User: A lone phenylalanine shares a site with three tryptophans on ribonuclease VapC from Verrucomicrobiota, the target of this nanobody. Both chains are numbered sequentially, without antibody numbering.

Target, possibly a single domain: MVIDTHVLYWWLDGIPQLSKTARDSIEQASEQGVCLIISAVSLWELAHKEKNGKFSSRQPVADWPKFLRDIPWIKIIDTDADLWLAAAALDWPHRDPADRIIAATALRHGVPVLTKDRVFHESGCPVRAVW

Starting binder: QVQLVESGGGSVQAGGSLRLSCAASGKTYGIHILGWFRQAPGKEREGVAALQTLARKTYYADSVKGRFTVSLDNAKNTVYLQMNSLKPEDTALYYCAASRNPFGRVFSPSEYDYWGQGTQVTVSA

A model of the two together, with the target as the first chain:
Amino acid sequence: MVIDTHVLYWWLDGIPQLSKTARDSIEQASEQGVCLIISAVSLWELAHKEKNGKFSSRQPVADWPKFLRDIPWIKIIDTDADLWLAAAALDWPHRDPADRIIAATALRHGVPVLTKDRVFHESGCPVRAVW
Amino acid sequence: QVQLVESGGGSVQAGGSLRLSCAASGKTYGIHILGWFRQAPGKEREGVAALQTLARKTYYADSVKGRFTVSLDNAKNTVYLQMNSLKPEDTALYYCAASRNPFGRVFSPSEYDYWGQGTQVTVSA
């Protein structure tokens, strides 16, 4: 499954804001070796917030990719031109480019998005969402 | 709030074995690193072994590699340190520690949020 930016932050920061279903889904991926997908755009969102003083962590976001790549059941998906164009082409009124890239990433891989965000759960969203 | 309680310390002759236990209670979700430290009299506290729970990766100080094994029983929220081929220089107060920082340097005490009270291990010649 693809996780959204908030799920990435909550999971790594160890705060108990994840739903039971979300925690169980991440634990199941770890135990079964099923790939948990992180879009590179989520790293951009957190780094941008960090630069603007709206987010902080114990380690700079710039250090996160090295750590995440060491986890064998984690995959970071880069945002190439085709993915940007796929995100732009989504039949979805929601305008946020990061959310559209996350949705396009999930569609490309045939998996749901793990997210609390209501816009992903509404009937106009082109991807399946879990929470 | 996480509480860590060590047990299993004691006295043993050189070449012997001991298994330390550290039972964790409280808000244990989101603990990403579990570590064992030791402190001999007159010395600095040093890292011995650690487990990064996300990658399930273990780390050992060079002085204990091949002799000590760290493991976790998730059902019991208990981390173990199996210590084999013990030497007099292993004599120390052993501490269990836990960190919510998945990026932490596993042998840096400042990276750990929660500490146990320690359990004494004494190895006689």

What kind of evidence is there?

Advisor: All structures and binding effects here are computed, and none of these binders has been made or tested. Each step applies one or more swaps to the binder and compares the result with the best design so far.

User: The starting binder has no reliable pose, so its Ala55 in CDR2 has no known partners. Is Ala55→Lys likely to strengthen binding?

Advisor: Yes, likely, and the swap stays. A pose emerges with Lys55 against the target's Phe67 and salt-bridged to Asp70. Lysine plausibly fits because its hydrocarbon stem can lie along the ring while its charged tip reaches the acid.

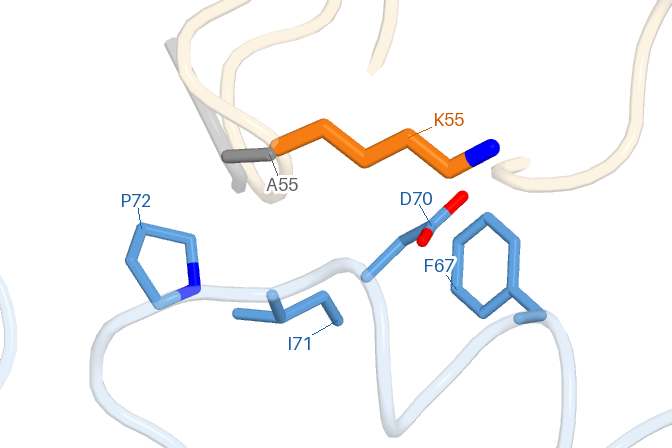
Ala55→Lys near Phe67 and Asp70, with the old side chain gray, the new one orange and target residues blue. Dashes in these pictures mark polar contacts in a single prediction; only those that persist from model to model count as bonds in the text.

User: His32 in CDR1 hydrogen-bonds to the target backbone at Trp11 and Leu12, and Phe103 in CDR3 rests on Gln59, Trp64 and Phe67. Do His32→Phe and Phe103→Trp together damage the interface?

Advisor: No, they likely benefit binding, and both carry forward. Phe32 trades the hydrogen bonds for packing on Trp11, while Trp103 keeps the same partners. The binder's Leu54 gains contact with Trp73, and its Asp113 loses a salt bridge to Arg58. Fuller coverage of this aromatic surface may explain the gain, but neither swap can be credited alone.

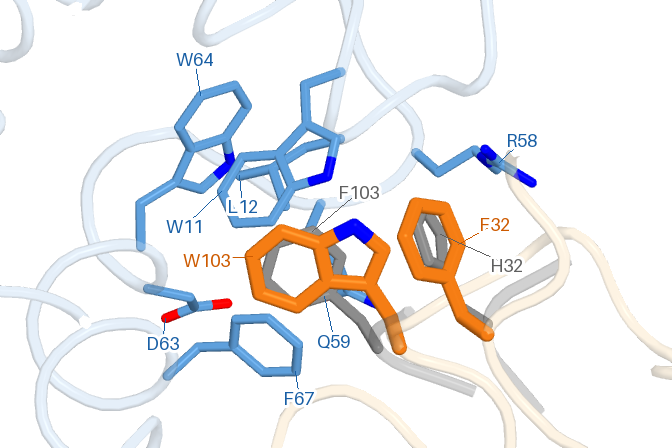
His32→Phe and Phe103→Trp with the target's Trp11, Leu12, Gln59, Trp64 and Phe67.

User: Pro102 in CDR3 sits against the target's Phe67. Is binding diminished in the Pro102→Tyr variant?

Advisor: Yes, predicted binding falls sharply, so proline stays. The variant has no credible pose. Proline is compact and restrains the backbone, so tyrosine may crowd the spot or loosen the loop.

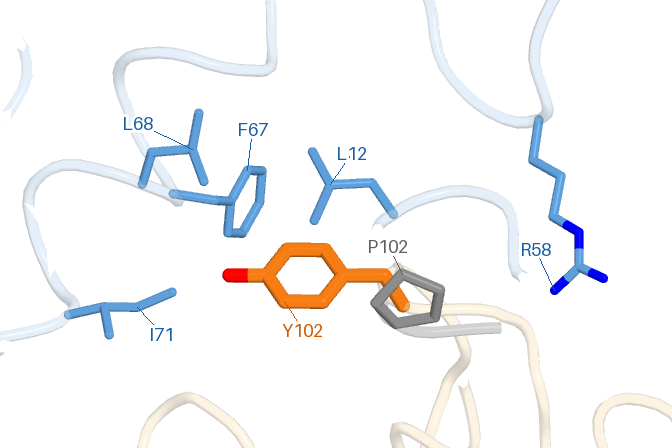
Pro102→Tyr beside the target's Leu12, Arg58 and Phe67.

User: Leu54 in CDR2 touches the target's Trp11, Phe67, Ile71 and Trp73, and its backbone hydrogen-bonds to Trp73. Trp103 lies on Gln59, Trp64 and Phe67. True or false: Leu54→Ile with Trp103→Phe changes binding very little.

Advisor: False; predicted binding deteriorates badly, and both are dropped. The binder no longer settles into a dependable position. A smaller ring at 103 or branching nearer the backbone at 54 could disturb the packing, and this step cannot separate them.

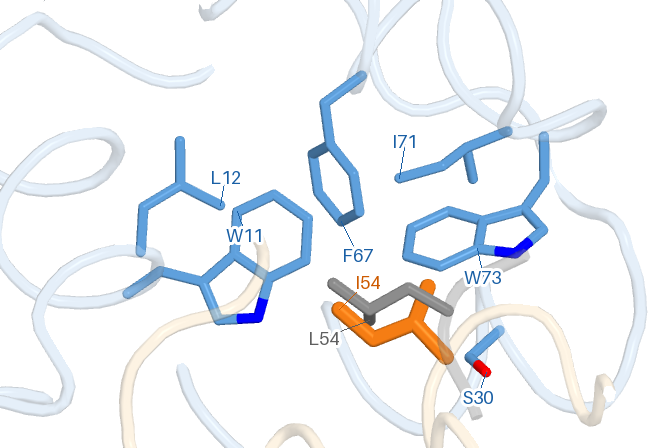
Leu54→Ile among the target's Trp11, Phe67, Ile71 and Trp73.

User: Tyr29 in CDR1 leans on the target's Arg23. Is Tyr29→Phe likely to strengthen binding?

Advisor: Yes, likely, and it joins the best design so far. Phe29 keeps Arg23 and adds Trp11, Leu18, Ile26 and Glu27. Without a hydroxyl needing water or a polar partner, the ring can presumably settle further into this largely hydrophobic patch.

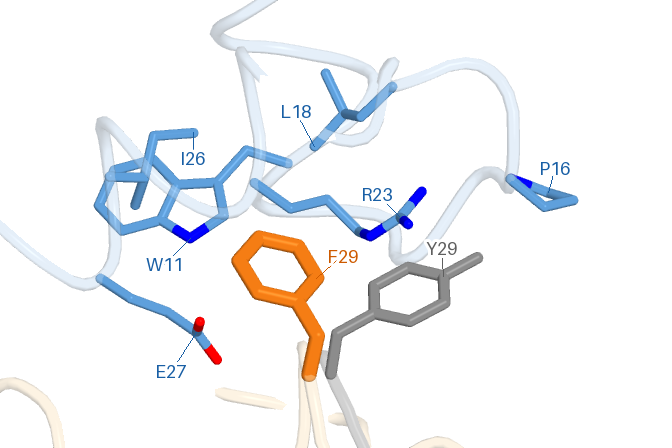
Tyr29→Phe with the target's Trp11, Leu18, Arg23, Ile26 and Glu27.

User: Gln52 in CDR2 only grazes the target's Phe67, while Leu54 still meets Trp11, Phe67, Ile71 and Trp73. Would Gln52→His with Leu54→Ile harm the interface?

Advisor: No, binding likely benefits, and both are kept. His52 packs against Phe67, and Ile54 preserves leucine's contacts, including the backbone hydrogen bond. Ring-on-ring packing at 52 is a plausible reason, though neither swap is isolated. Isoleucine is tolerated here, which casts suspicion on Trp103→Phe in the earlier pair.

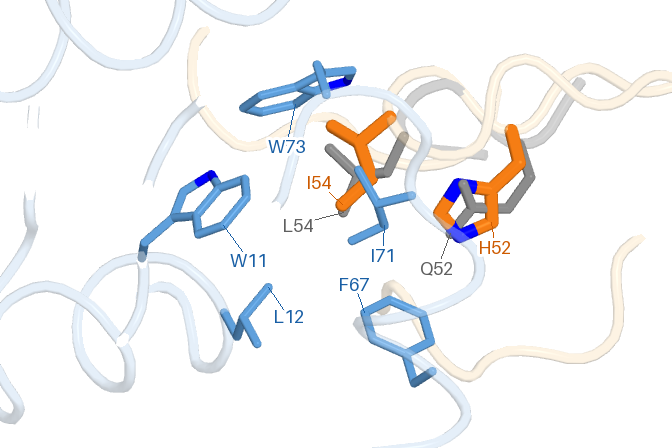
Gln52→His and Leu54→Ile near the target's Trp11, Phe67, Ile71 and Trp73.

User: In CDR2, Arg56 hydrogen-bonds to the backbone of the target's Ser30, and Lys57 forms a salt bridge with Asp70. Is binding diminished by Arg56→Asp plus Lys57→Arg?

Advisor: Yes, it is predicted to weaken, so neither is adopted. Arg57 maintains the salt bridge, but Asp56 finds no lasting partner. The loss may lie at 56, since aspartate is short and cannot donate a hydrogen bond as arginine does.

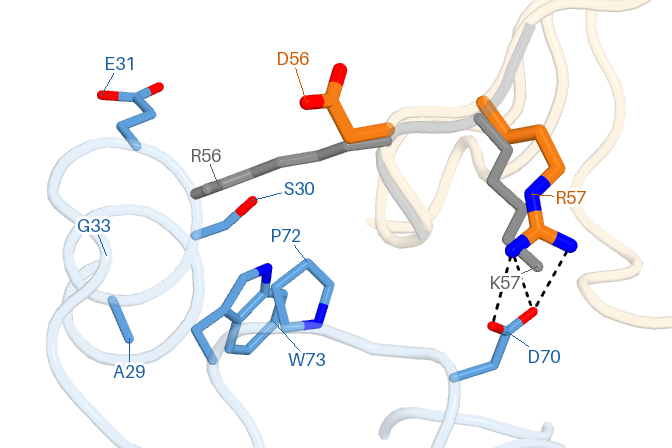
Arg56→Asp and Lys57→Arg near the target's Ser30, Glu31 and Asp70.

User: Phe29 occupies the target's patch around Trp11 and Ile26, and Trp103 now touches Leu12 as well as Gln59, Trp64 and Phe67. True or false: Phe29→Lys with Trp103→Ile makes little difference.

Advisor: False; modelled binding is far weaker, and the pair is discarded. No trustworthy pose remains. Putting a charge in a hydrophobic patch and removing a broad ring could each be costly.

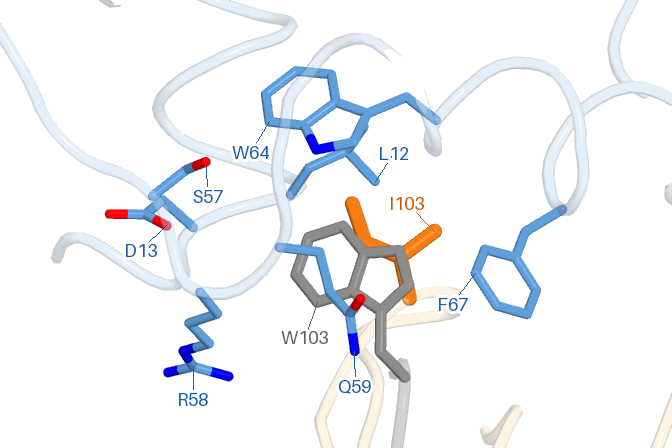
Trp103→Ile with the target's Leu12, Gln59, Trp64 and Phe67.

User: Arg56 bonds to the target's Ser30 backbone, and Pro102 rests on Phe67. Are Arg56→Lys and Pro102→Leu together likely to strengthen binding?

Advisor: No, they probably weaken it greatly, and neither stays. Lys56 makes no stable contact, and Leu102 meets Leu12 instead of Phe67. The binder's Phe29 also loses Ile26, Phe32 loses Leu12, and His52 loses Phe67. Such scattered losses suggest that the whole binder shifts.

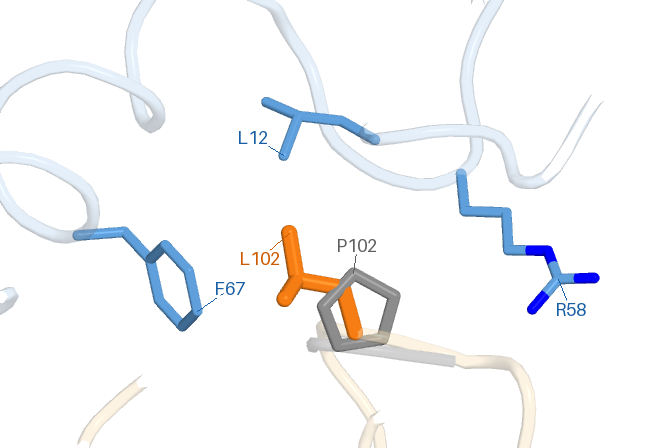
Pro102→Leu, from the double swap, near the target's Leu12, Arg58 and Phe67.

User: Does Pro102→Leu alone, replacing the proline that lies on the target's Phe67, damage the interface?

Advisor: Yes, binding likely suffers severely, and proline is retained. There is no convincing pose, even with Arg56 in place. Since both tyrosine and leucine fare poorly, proline's small size or rigidity seems to matter more than hydrophobicity alone.

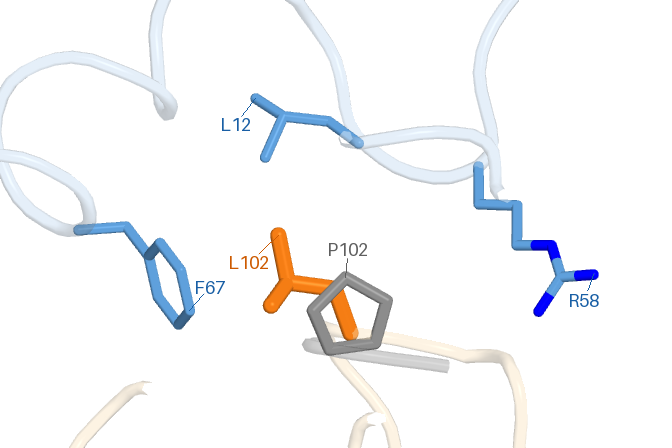
Pro102→Leu alone beside the target's Leu12, Arg58 and Phe67.

User: Phe32 covers the target's Trp11 and Leu12, while Thr53 in CDR2 just brushes Ser30. Is binding diminished with Phe32→Ile and Thr53→Ser?

Advisor: Yes, the predicted drop is large, and both are set aside. The binder's placement becomes uncertain. Isoleucine lacks a flat face to lay against tryptophan, although the change at 53 might also unsettle CDR2.

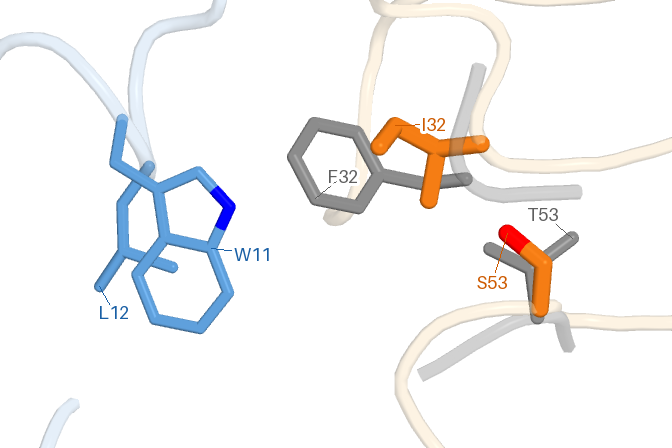
Phe32→Ile and Thr53→Ser with the target's Trp11 and Leu12.

User: With Phe32 on the target's Trp11 and Leu12, and Trp103 on Leu12, Gln59, Trp64 and Phe67, true or false: Phe32→Tyr plus Trp103→Leu leaves binding much the same.

Advisor: False; computed binding worsens greatly, so the best design so far stands. Again no reliable pose appears. Tyrosine might bury an unpaired hydroxyl, and leucine offers less surface than tryptophan, but their effects are entangled here.

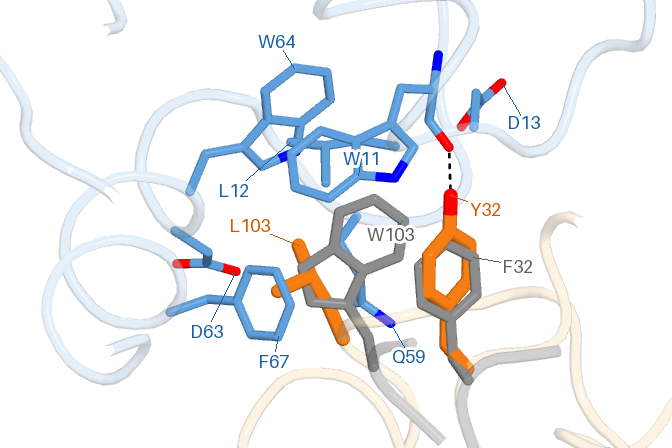
Phe32→Tyr and Trp103→Leu near the target's Trp11, Leu12, Trp64 and Phe67.

User: Phe29 contacts the target's Trp11, Leu18, Arg23, Ile26 and Glu27, and Arg100 in CDR3 makes a backbone hydrogen bond to Arg58. Is Phe29→Leu with Arg100→Ile likely to strengthen binding?

Advisor: No, it probably weakens it a great deal, and both are rejected. Leu29 holds only Arg23 and Glu27, while Ile100 merely skims Leu12 and Arg58 without the hydrogen bond. Leucine seems too small to fill the patch, though either loss could matter.

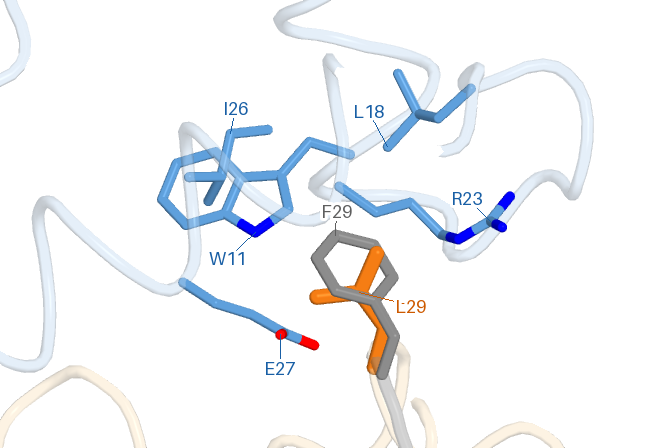
Phe29→Leu with the target's Trp11, Leu18, Arg23, Ile26 and Glu27.

User: Trp103 spans the target's Leu12, Gln59, Trp64 and Phe67. Would Trp103→Leu by itself hurt the interface?

Advisor: Yes, binding likely suffers heavily, so tryptophan remains. Leu103 touches Gln59, Asp63 and Phe67 but misses Leu12 and Trp64. The binder's Asp113 regains its salt bridge to Arg58, yet Arg100 loses its hydrogen bond there and framework Asn74 leaves Glu31. This isolated swap suggests that the position needs tryptophan's breadth.

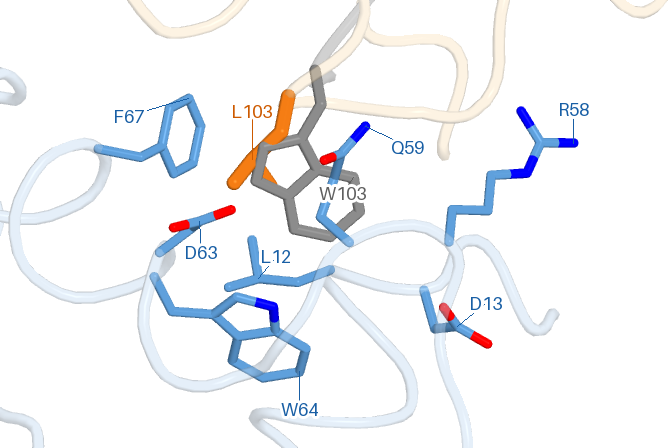
Trp103→Leu among the target's Leu12, Gln59, Asp63, Trp64 and Phe67.

User: Phe32 lies against the target's Trp11 and Leu12, while Asp113 in CDR3 has no persistent partner. Is binding diminished with Phe32→Arg and Asp113→Ala?

Advisor: Yes, it is expected to fall steeply, and neither is kept. Arg32 hydrogen-bonds to the Trp11 backbone instead of packing, and Ala113 makes no steady contact. The binder's Arg56 gains a hydrogen bond to Ser30, but Phe29 loses Ile26. Polar bonds seem a poor substitute for the ring, though a contribution from 113 cannot be excluded.

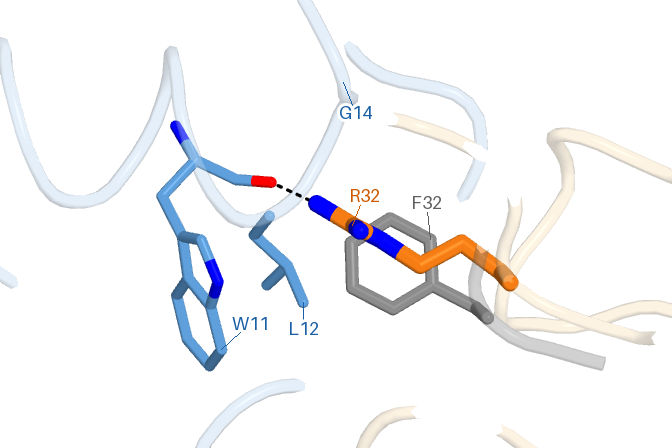
Phe32→Arg near the target's Trp11, Leu12 and Gly14.

User: Asn101 in CDR3 rests against the target's Arg58. True or false: Asn101→Gln changes binding very little.

Advisor: False; predicted binding declines, and asparagine stays. Gln101 still lies against Arg58, so the contacts do not explain the loss.

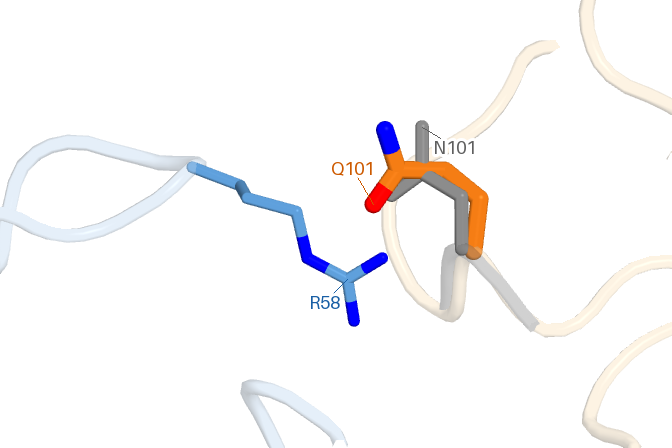
Asn101→Gln beside the target's Arg58.

User: Which design is best overall?

Advisor: The one carrying Tyr29→Phe, His32→Phe, Gln52→His, Leu54→Ile, Ala55→Lys and Phe103→Trp. It is predicted to bind far better than the start, with a confidently modelled interface.

Final binder: QVQLVESGGGSVQAGGSLRLSCAASGKTFGIFILGWFRQAPGKEREGVAALHTIKRKTYYADSVKGRFTVSLDNAKNTVYLQMNSLKPEDTALYYCAASRNPWGRVFSPSEYDYWGQGTQVTVSA

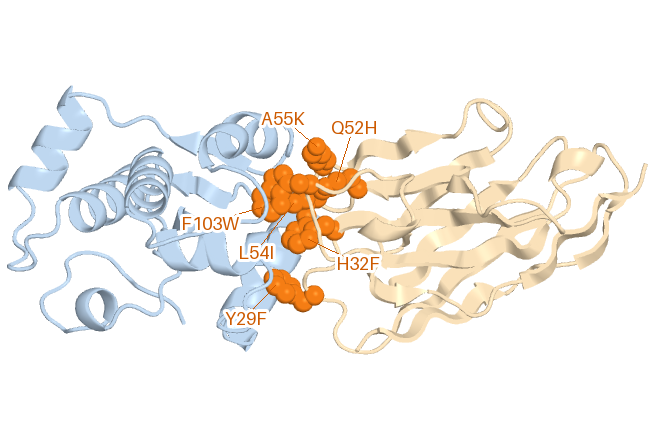
The final complex, with the target pale blue, the binder pale orange and side chains that differ from the start as orange spheres.

User: What does this target want from a binder?

Advisor: The predictions favor close hydrophobic packing around the target's Trp11 and Phe67. In CDR1, that means phenylalanine at 29 for the Leu18 and Ile26 patch, and at 32 over Trp11 and Leu12. In CDR2, they favor histidine at 52 against Phe67 and a branched hydrophobic residue at 54 reaching Ile71 and Trp73. In CDR3, they favor compact proline at 102 and broad tryptophan at 103, reaching from Leu12 to Trp64.

Polar contacts complete the modelled interface: positive side chains at 55 and 57 for the target's Asp70, arginine at 56 for the Ser30 backbone, and the binder's Arg100 and Asn101 alongside the target's Arg58.

Single swaps argue against a hydroxyl on the ring at 29, bulkier residues at 102, leucine at 103 and glutamine at 101. Paired swaps, with less certainty, warn against charged or aliphatic residues at 29 and 32, and against giving up arginine at 56.